# Editing a nanobody against a halobacterial output domain

The surface this nanobody covers on its target, a bacterial halobacterial output domain-containing protein, consists of a helix rich in acidic side chains, a short helical turn and the loops around them. Among the acids lie a tryptophan and several other nonpolar residues.

Target sequence: MPFRIEADFPLESDWLPPDAFTQVYVSATEAIDVALEGVEDPAFQEVRVVDAETGVVVWRSTDEAD

Starting nanobody (VHH): QVQLVESGGGLVQAGDSLRLSCAASGRTDGVLKDGWFRQALGKEREFVAVIVVSTGITYYTDSVKGRFTISRDNAKNTVYLQMNSLKPEDTAVYYCARRYLGPDGSLRRADRTTYWGQGTQVTVSS

In silico complex, binder last:
Amino acid sequence: MPFRIEADFPLESDWLPPDAFTQVYVSATEAIDVALEGVEDPAFQEVRVVDAETGVVVWRSTDEAD
Amino acid sequence: QVQLVESGGGLVQAGDSLRLSCAASGRTDGVLKDGWFRQALGKEREFVAVIVVSTGITYYTDSVKGRFTISRDNAKNTVYLQMNSLKPEDTAVYYCARRYLGPDGSLRRADRTTYWGQGTQVTVSS
């Protein structure tokens, strides 16, 4: 299933291509790695991985904080 | 202490191949990613290839996709960049880099430490 990355703030990293945060991924594990690379503090800044076909959030960075 | 030592650079002709090596020593636990970066004269350093240690997932800058391959040899604690079909635009100093988890496994960007090699020159003449 394709996965996309979602955040309410800009994601950025010098370690990834410019379009890494807007493309879809076939692996949730890959999408999570990319999402974590783009965020300053994942415990307090929510970045999400979402099933691109259903819109269901399959992972959130902040769920690990609580 | 972490030390990264690059080798394999040199002067080659367009269309040639080179293999860069990055031998790492020191801390081996907590490695998040290994990467190759390059800096051409008068330009800012750019990422070339990255490998995620735990998953083996790789990322490449667009200009090298299909020509360059990053890989690791865990037994030798060495990271490689295979560069095929080299072009004059690939001319740069190539640096390897290693990024670690922060204290207590922290993923916060401010807590993650990156170590850099001293670089190896690659020159591609036409």
């Amino acid at each position: 299933m394709p996965f996309r990355i979602e955040a309410d703030f800009p994601l950025e990293s010098d370690w990834l291509p410019p379009d890494a945060f807007t493309q879809v991924y076939v692996s949730a594990t890959e999408a999570i790695d990319v999402a974590l690379e783009g965020v300053e503090d994942p415990a307090f800044q929510e970045v999400r991985v979402v099933d691109a076909e259903t819109g269901v959030v399959v992972w959130r960075s902040t769920d690990e904080a609580d | 202490q972490v030390q990264l030592v690059e080798s394999g650079g040199g002067l080659v002709q367009a269309g040639d191949s080179l293999r860069l090596s990055c031998a790492a020593s020191g801390r081996t636990d907590g490695v998040l990613k290994d990467g190759w970066f390059r800096q051409a004269l008068g330009k800012e350093r750019e990422f070339v290839a990255v490998i995620v240690v735990s998953t083996g997932i790789t990322y490449y800058t667009d200009s090298v996709k299909g020509r360059f391959t990053i890989s690791r040899d865990n037994a030798k604690n060495t990271v490689y960049l295979q560069m095929n079909s080299l072009k004059p635009e690939d001319t740069a100093v190539y640096y390897c880099a290693r990024r670690y988890l922060g204290p207590d496994g922290s993923l916060r960007r401010a807590d993650r430490t990156t170590y850099w090699g001293q670089g190896t020159q690659v020159t591609v003449s036409s």

Residues are numbered sequentially along each chain, not by an antibody scheme. All structures and outcomes here come from computer prediction, and none has been measured in an experiment.

At the start, binder residues K33, F37, F47, V50, A97, R99 and T114 surround target W15. The binder's CDR2 lies against the helix near target E30, D33 and V34, while CDR3 follows the end of that helix, from target L36 into the loop at E40 and D41. Each candidate is compared with the baseline, meaning the best design so far, and all edits are in the binder.

## R109K

What happens when lysine replaces arginine at CDR3 position 109? The modelled interface is about as good as before. Arginine hydrogen-bonds to the backbone of target E12 and E37, and meets target E40 through a salt bridge and a bond between the two backbones. Lysine keeps the E12 bond and the backbone pairing, and rests against target V39 and E40. The salt bridge and the E37 bond go, so neither seems essential. The baseline keeps R109.

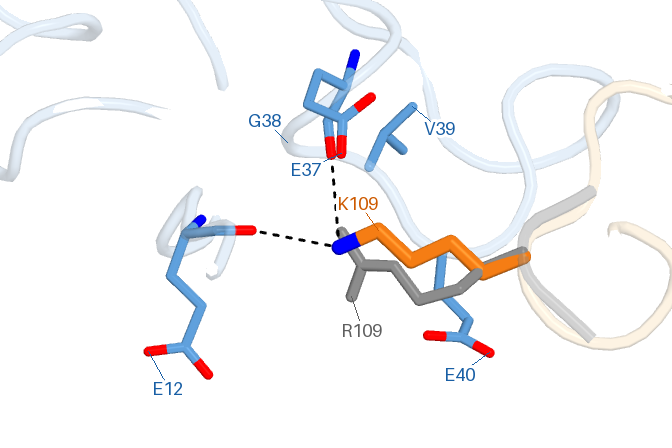
R109K near target E12, E37 and E40, with the old side chain in gray, the new one in orange and target residues in blue. Here and below, any dashes link polar atoms that lie close in one sampled model; the description keeps to bonds found in a majority of the models.

## Y59M

How does methionine compare with tyrosine at CDR2 position 59? The calculation has no real preference. Tyrosine lies against target L16 and V34 and hydrogen-bonds to target D33. Methionine loses that bond but adds target P17 and Y25 to its neighbors, while binder K33 loses its salt bridge with target D33. Wider nonpolar contact may offset the polar losses. The edit is not kept.

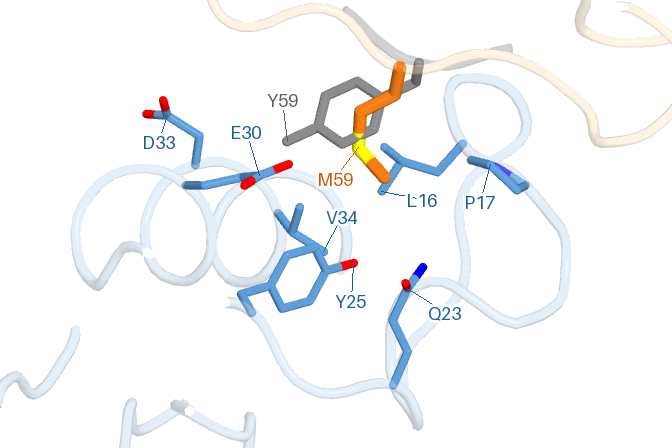
Y59M with target L16, P17, Y25, D33 and V34.

## R109P

What does proline do at position 109? It is predicted to impair binding. The model cannot place this candidate reliably, so there are no new contacts to set against arginine's bonds to target E12, E37 and E40. Proline has no backbone NH, restricts the shape of a loop and lacks a long charged side chain, and any of these could matter here. R109 stays.

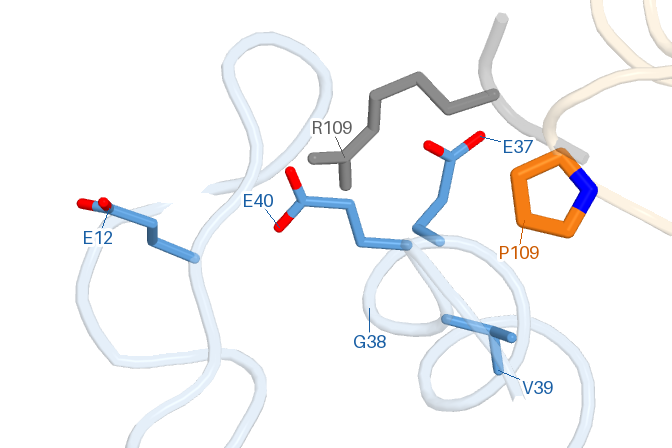
R109P with the target's E12 and the stretch from E37 to E40.

## V50A

What follows from shortening CDR2 valine 50 to alanine? Predicted binding is essentially unchanged. Both side chains touch target W15, although binder T114 loses its own contact with that ring in this candidate. Valine's extra methyl groups apparently contribute little. The baseline retains V50.

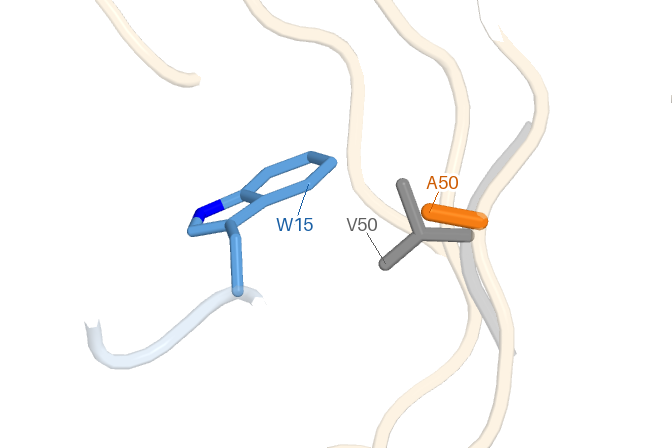
V50A beside target W15.

## Y59F and A97F

How does the design fare with phenylalanine at both CDR2 position 59 and CDR3 position 97? The modelled interface deteriorates sharply, and no dependable binding arrangement emerges. Y59F removes the hydroxyl that bonds to target D33, while A97F puts a large ring where a methyl group meets target W15. Crowding around the tryptophan is plausible, but this candidate alone cannot separate the two edits. Neither is carried forward from it.

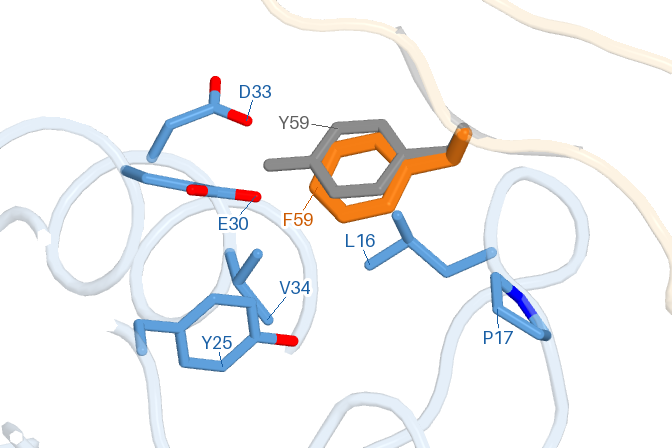
Y59F, laid onto the earlier design's pose, with target L16, P17, Y25, D33 and V34.

## T55S and R99W

What comes of pairing serine at CDR2 position 55 with tryptophan at CDR3 position 99? The result is a large predicted loss, with the binder's position left uncertain. In the baseline, T55 only grazes target T29, whereas R99 lies against target W15 and forms a salt bridge with target E37. Tryptophan cannot supply that charge and is much broader. This makes R99W the likelier cause, though it is not tested alone. Both edits are dropped.

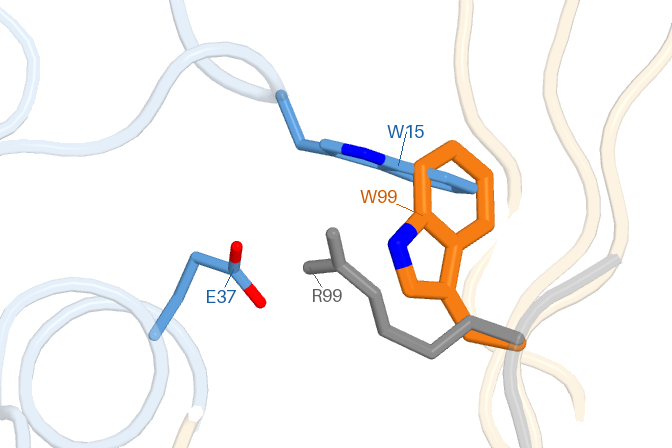
R99W, laid onto the earlier design's pose, with target W15 and E37.

## G35I

What is the effect of isoleucine at CDR1 position 35? This candidate is a far poorer predicted binder. Glycine makes only faint contact with target W15, and with isoleucine the model finds no trustworthy placement for the nanobody. A branched side chain probably fills space that the tryptophan needs, so a light contact does not always mean there is room to spare. G35 remains.

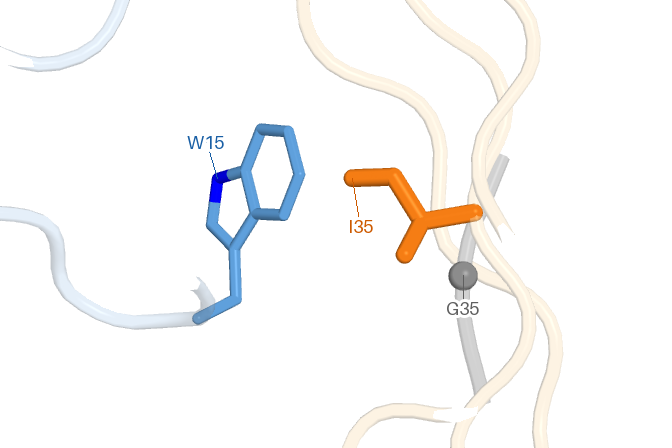
G35I beside target W15.

## R112S

How does serine perform in place of CDR3 arginine 112? The prediction hardly moves. Arginine forms a salt bridge with target E37, and serine makes no consistent contact with the target. Binder K33 and R99 also pair with E37 in the baseline, which may make this bridge dispensable. The edit is not adopted.

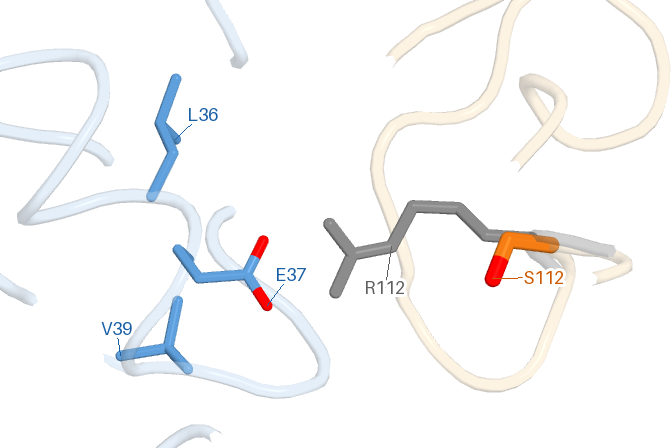
R112S with target L36, E37 and V39.

## Y59F

What does phenylalanine at position 59 do by itself? The modelled interface improves. The hydrogen bond to target D33 disappears, but the ring keeps target L16 and V34 and also reaches P17, A20 and Y25. Other binder residues gain contacts too: K33 with target E37, T55 with target E30 and I57 with target Y25. Without its hydroxyl, the ring seems to settle more fully into this nonpolar patch.

This also points to A97F, alone or in combination, as the source of the earlier double edit's loss. Y59F joins the baseline.

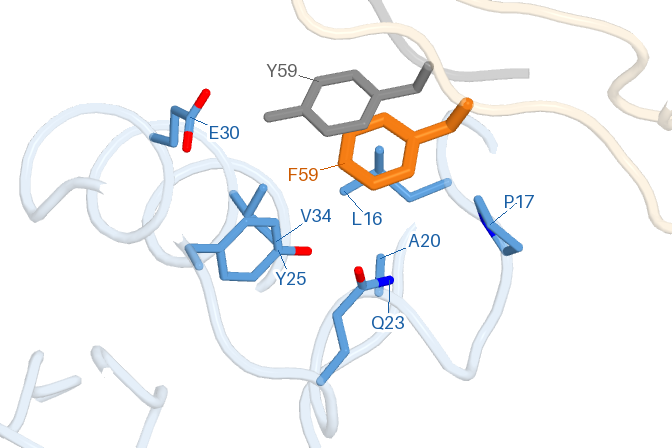
Y59F with target L16, P17, A20, Y25 and V34.

## F59V

How does valine compare with the new phenylalanine? It is strongly disfavored by the calculation. Phenylalanine spans the target patch from L16 to V34, while the valine candidate yields no reliable complex. Valine is nonpolar too, but is probably too short to cover a site that tyrosine, methionine and phenylalanine can all reach. The baseline keeps F59.

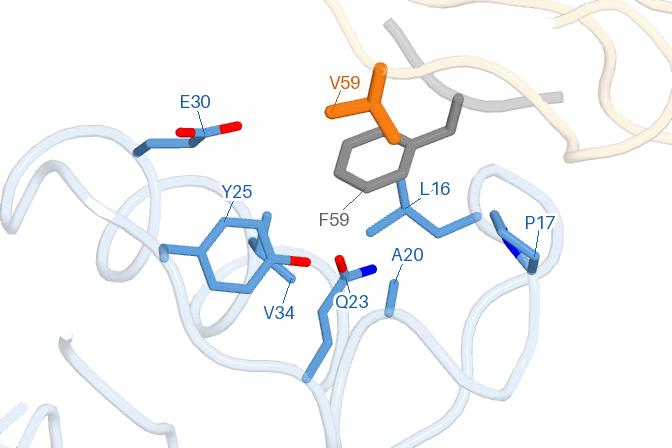
F59V with target L16, P17, A20, Y25 and V34.

## R109T

What changes with threonine at position 109? There is a predicted loss. Threonine preserves the backbone pairing with target E40 and hydrogen-bonds to the backbone of target V39 and E40, and binder R108 picks up target P42. However, arginine's bonds to target E12 and E37 vanish, along with its salt bridge to E40. Since lysine is tolerated, the site appears to prefer a long, positively charged side chain. R109 is retained.

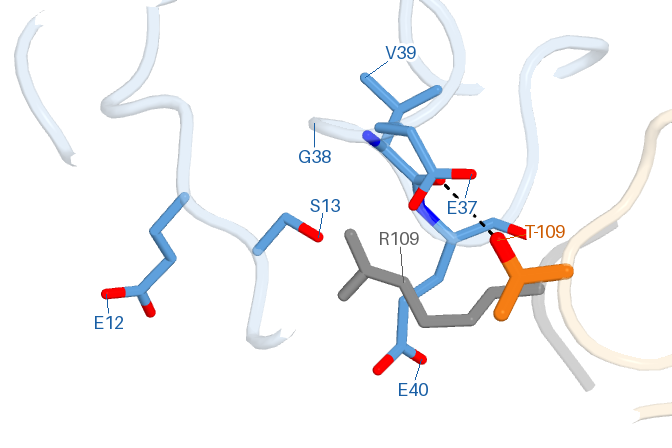
R109T with target E12, E37, V39 and E40.

## R99K

What happens when CDR3 arginine 99 becomes lysine? The edit is predicted to improve binding. Lysine does the same jobs as arginine, lying against target W15 and forming a salt bridge with target E37. Elsewhere, binder L107 gains contact with target P42, and binder R112 loses its bridge to E37. These contacts do not clearly explain the gain, although a slimmer cation may fit more easily beside the tryptophan. R99K is carried forward with Y59F.

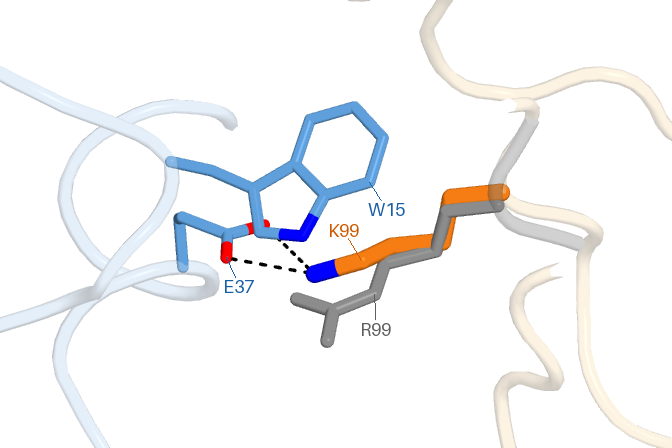
R99K with target W15 and E37.

## R112W and T114N

How do tryptophan at 112 and asparagine at 114, both in CDR3, perform together? The pair gives a better predicted binder. In the current baseline, R112 hydrogen-bonds to the backbone of target L36, whereas tryptophan lies against target L36 and E37. Asparagine touches target W15, as threonine does.

In CDR2, binder S54 gains a hydrogen bond to target D33 and T55 meets target T29, while binder K33 in CDR1 loses its salt bridge with D33. A broad ring covering the end of the helix is a plausible benefit, but neither edit is isolated, so the credit belongs to the pair. Both enter the baseline.

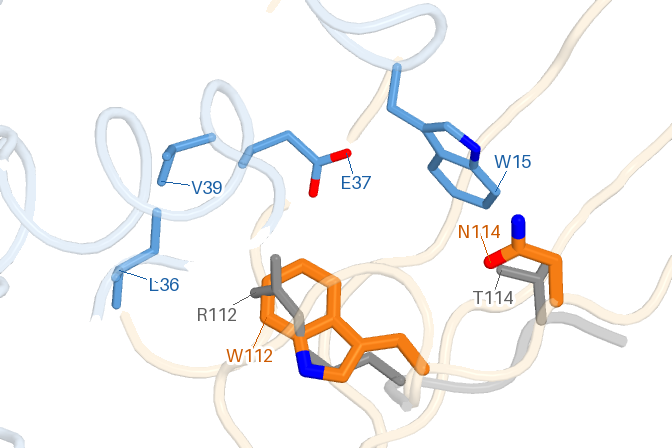
R112W and T114N with target W15, L36, E37 and V39.

## R109K on the updated baseline

How does lysine at 109 behave in this changed setting? Once again the modelled interface holds about level. Here arginine bonds to the backbone of target E12 and E37 but has no salt bridge with target E40. Lysine keeps the E37 bond and the backbone pairing with E40, and lies against both residues, but gives up E12. Across the two lysine candidates, reaching either E12 or E37 seems sufficient. The baseline is unchanged.

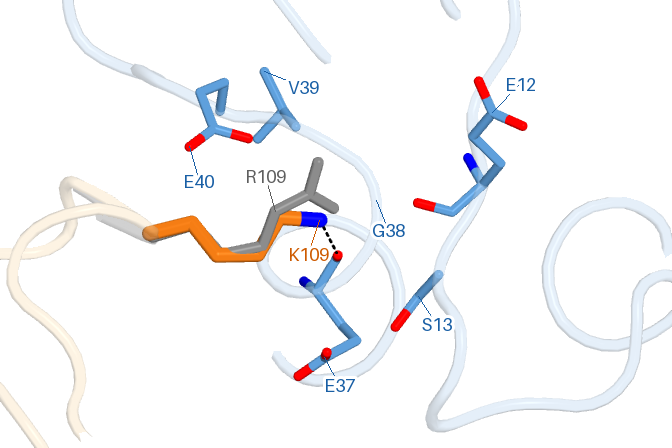
R109K with target E12, S13, E37 and E40.

## N114G

What follows from replacing asparagine 114 with glycine? The calculation disfavors it. Asparagine rests against target W15, and glycine has no lasting contact with the target. Lost cover for the ring may be part of the reason. Yet the V50A candidate loses this position's contact without evident cost, so added backbone flexibility may also matter. N114 stays.

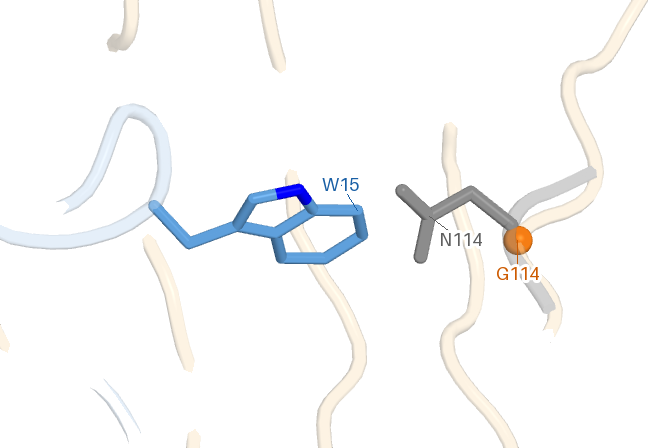
N114G beside target W15.

## F59M

How does methionine at 59 compare with phenylalanine? It brings a large predicted loss. Methionine still touches target L16, P17, Y25 and V34, but not A20. Binder K33 stops lying against target E37, S54 loses its bond to target D33, and T55 leaves target T29. In exchange, K33 regains its salt bridge with D33 and binder I57 meets T29.

A flexible chain may anchor CDR2 less well than a rigid ring, though the contacts only partly explain so large a drop. Methionine's earlier tie is against tyrosine, in a different baseline. F59 is kept.

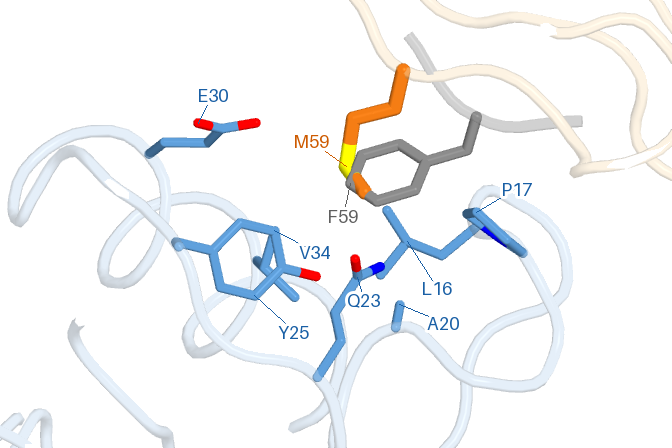
F59M with target L16, P17, A20, Y25 and V34.

## The resulting design

The best design overall carries Y59F, R99K, R112W and T114N. It is a far better predicted binder than the starting nanobody, and its interface is modelled with confidence.

Final sequence: QVQLVESGGGLVQAGDSLRLSCAASGRTDGVLKDGWFRQALGKEREFVAVIVVSTGITFYTDSVKGRFTISRDNAKNTVYLQMNSLKPEDTAVYYCARKYLGPDGSLRRADWTNYWGQGTQVTVSS

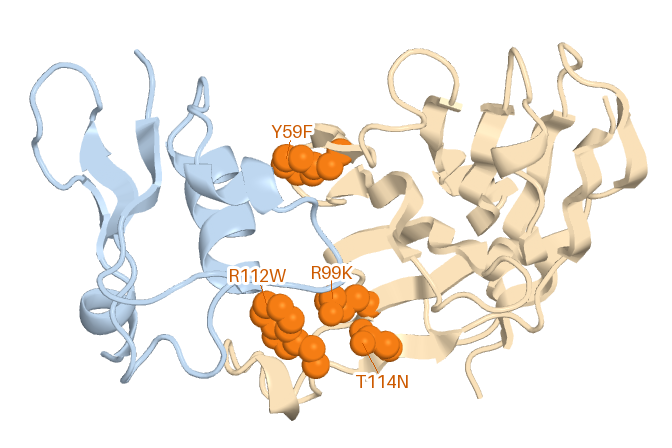
The whole final complex, with the target in pale blue, the binder in pale orange and the side chains that differ from the start as orange spheres.

## What this target wants from a binder

The predictions favor a close-fitting pocket for target W15, lined by binder K33, F37, F47, V50, A97, K99 and N114. They favor keeping G35 and probably A97 small, and retaining a side chain at 114. Position 50 accepts either valine or alanine.

On the nonpolar patch of target L16, P17, A20, Y25 and V34, the calculation prefers phenylalanine at binder position 59 to tyrosine, methionine or valine.

For the acidic helix and the loop after it, the predictions favor well-placed positive charges. Binder K33 and K99 pair with target E37, with lysine preferred to arginine at 99. Position 109 suits arginine or lysine, with its backbone bonded to target E40. Position 112 needs no charge, and tryptophan there, against target L36 and E37, is favored together with N114.

The edits to avoid, by these predictions, are added bulk at 35 and probably at 97 and 99, a short or flexible side chain at 59, proline or threonine at 109, and glycine at 114.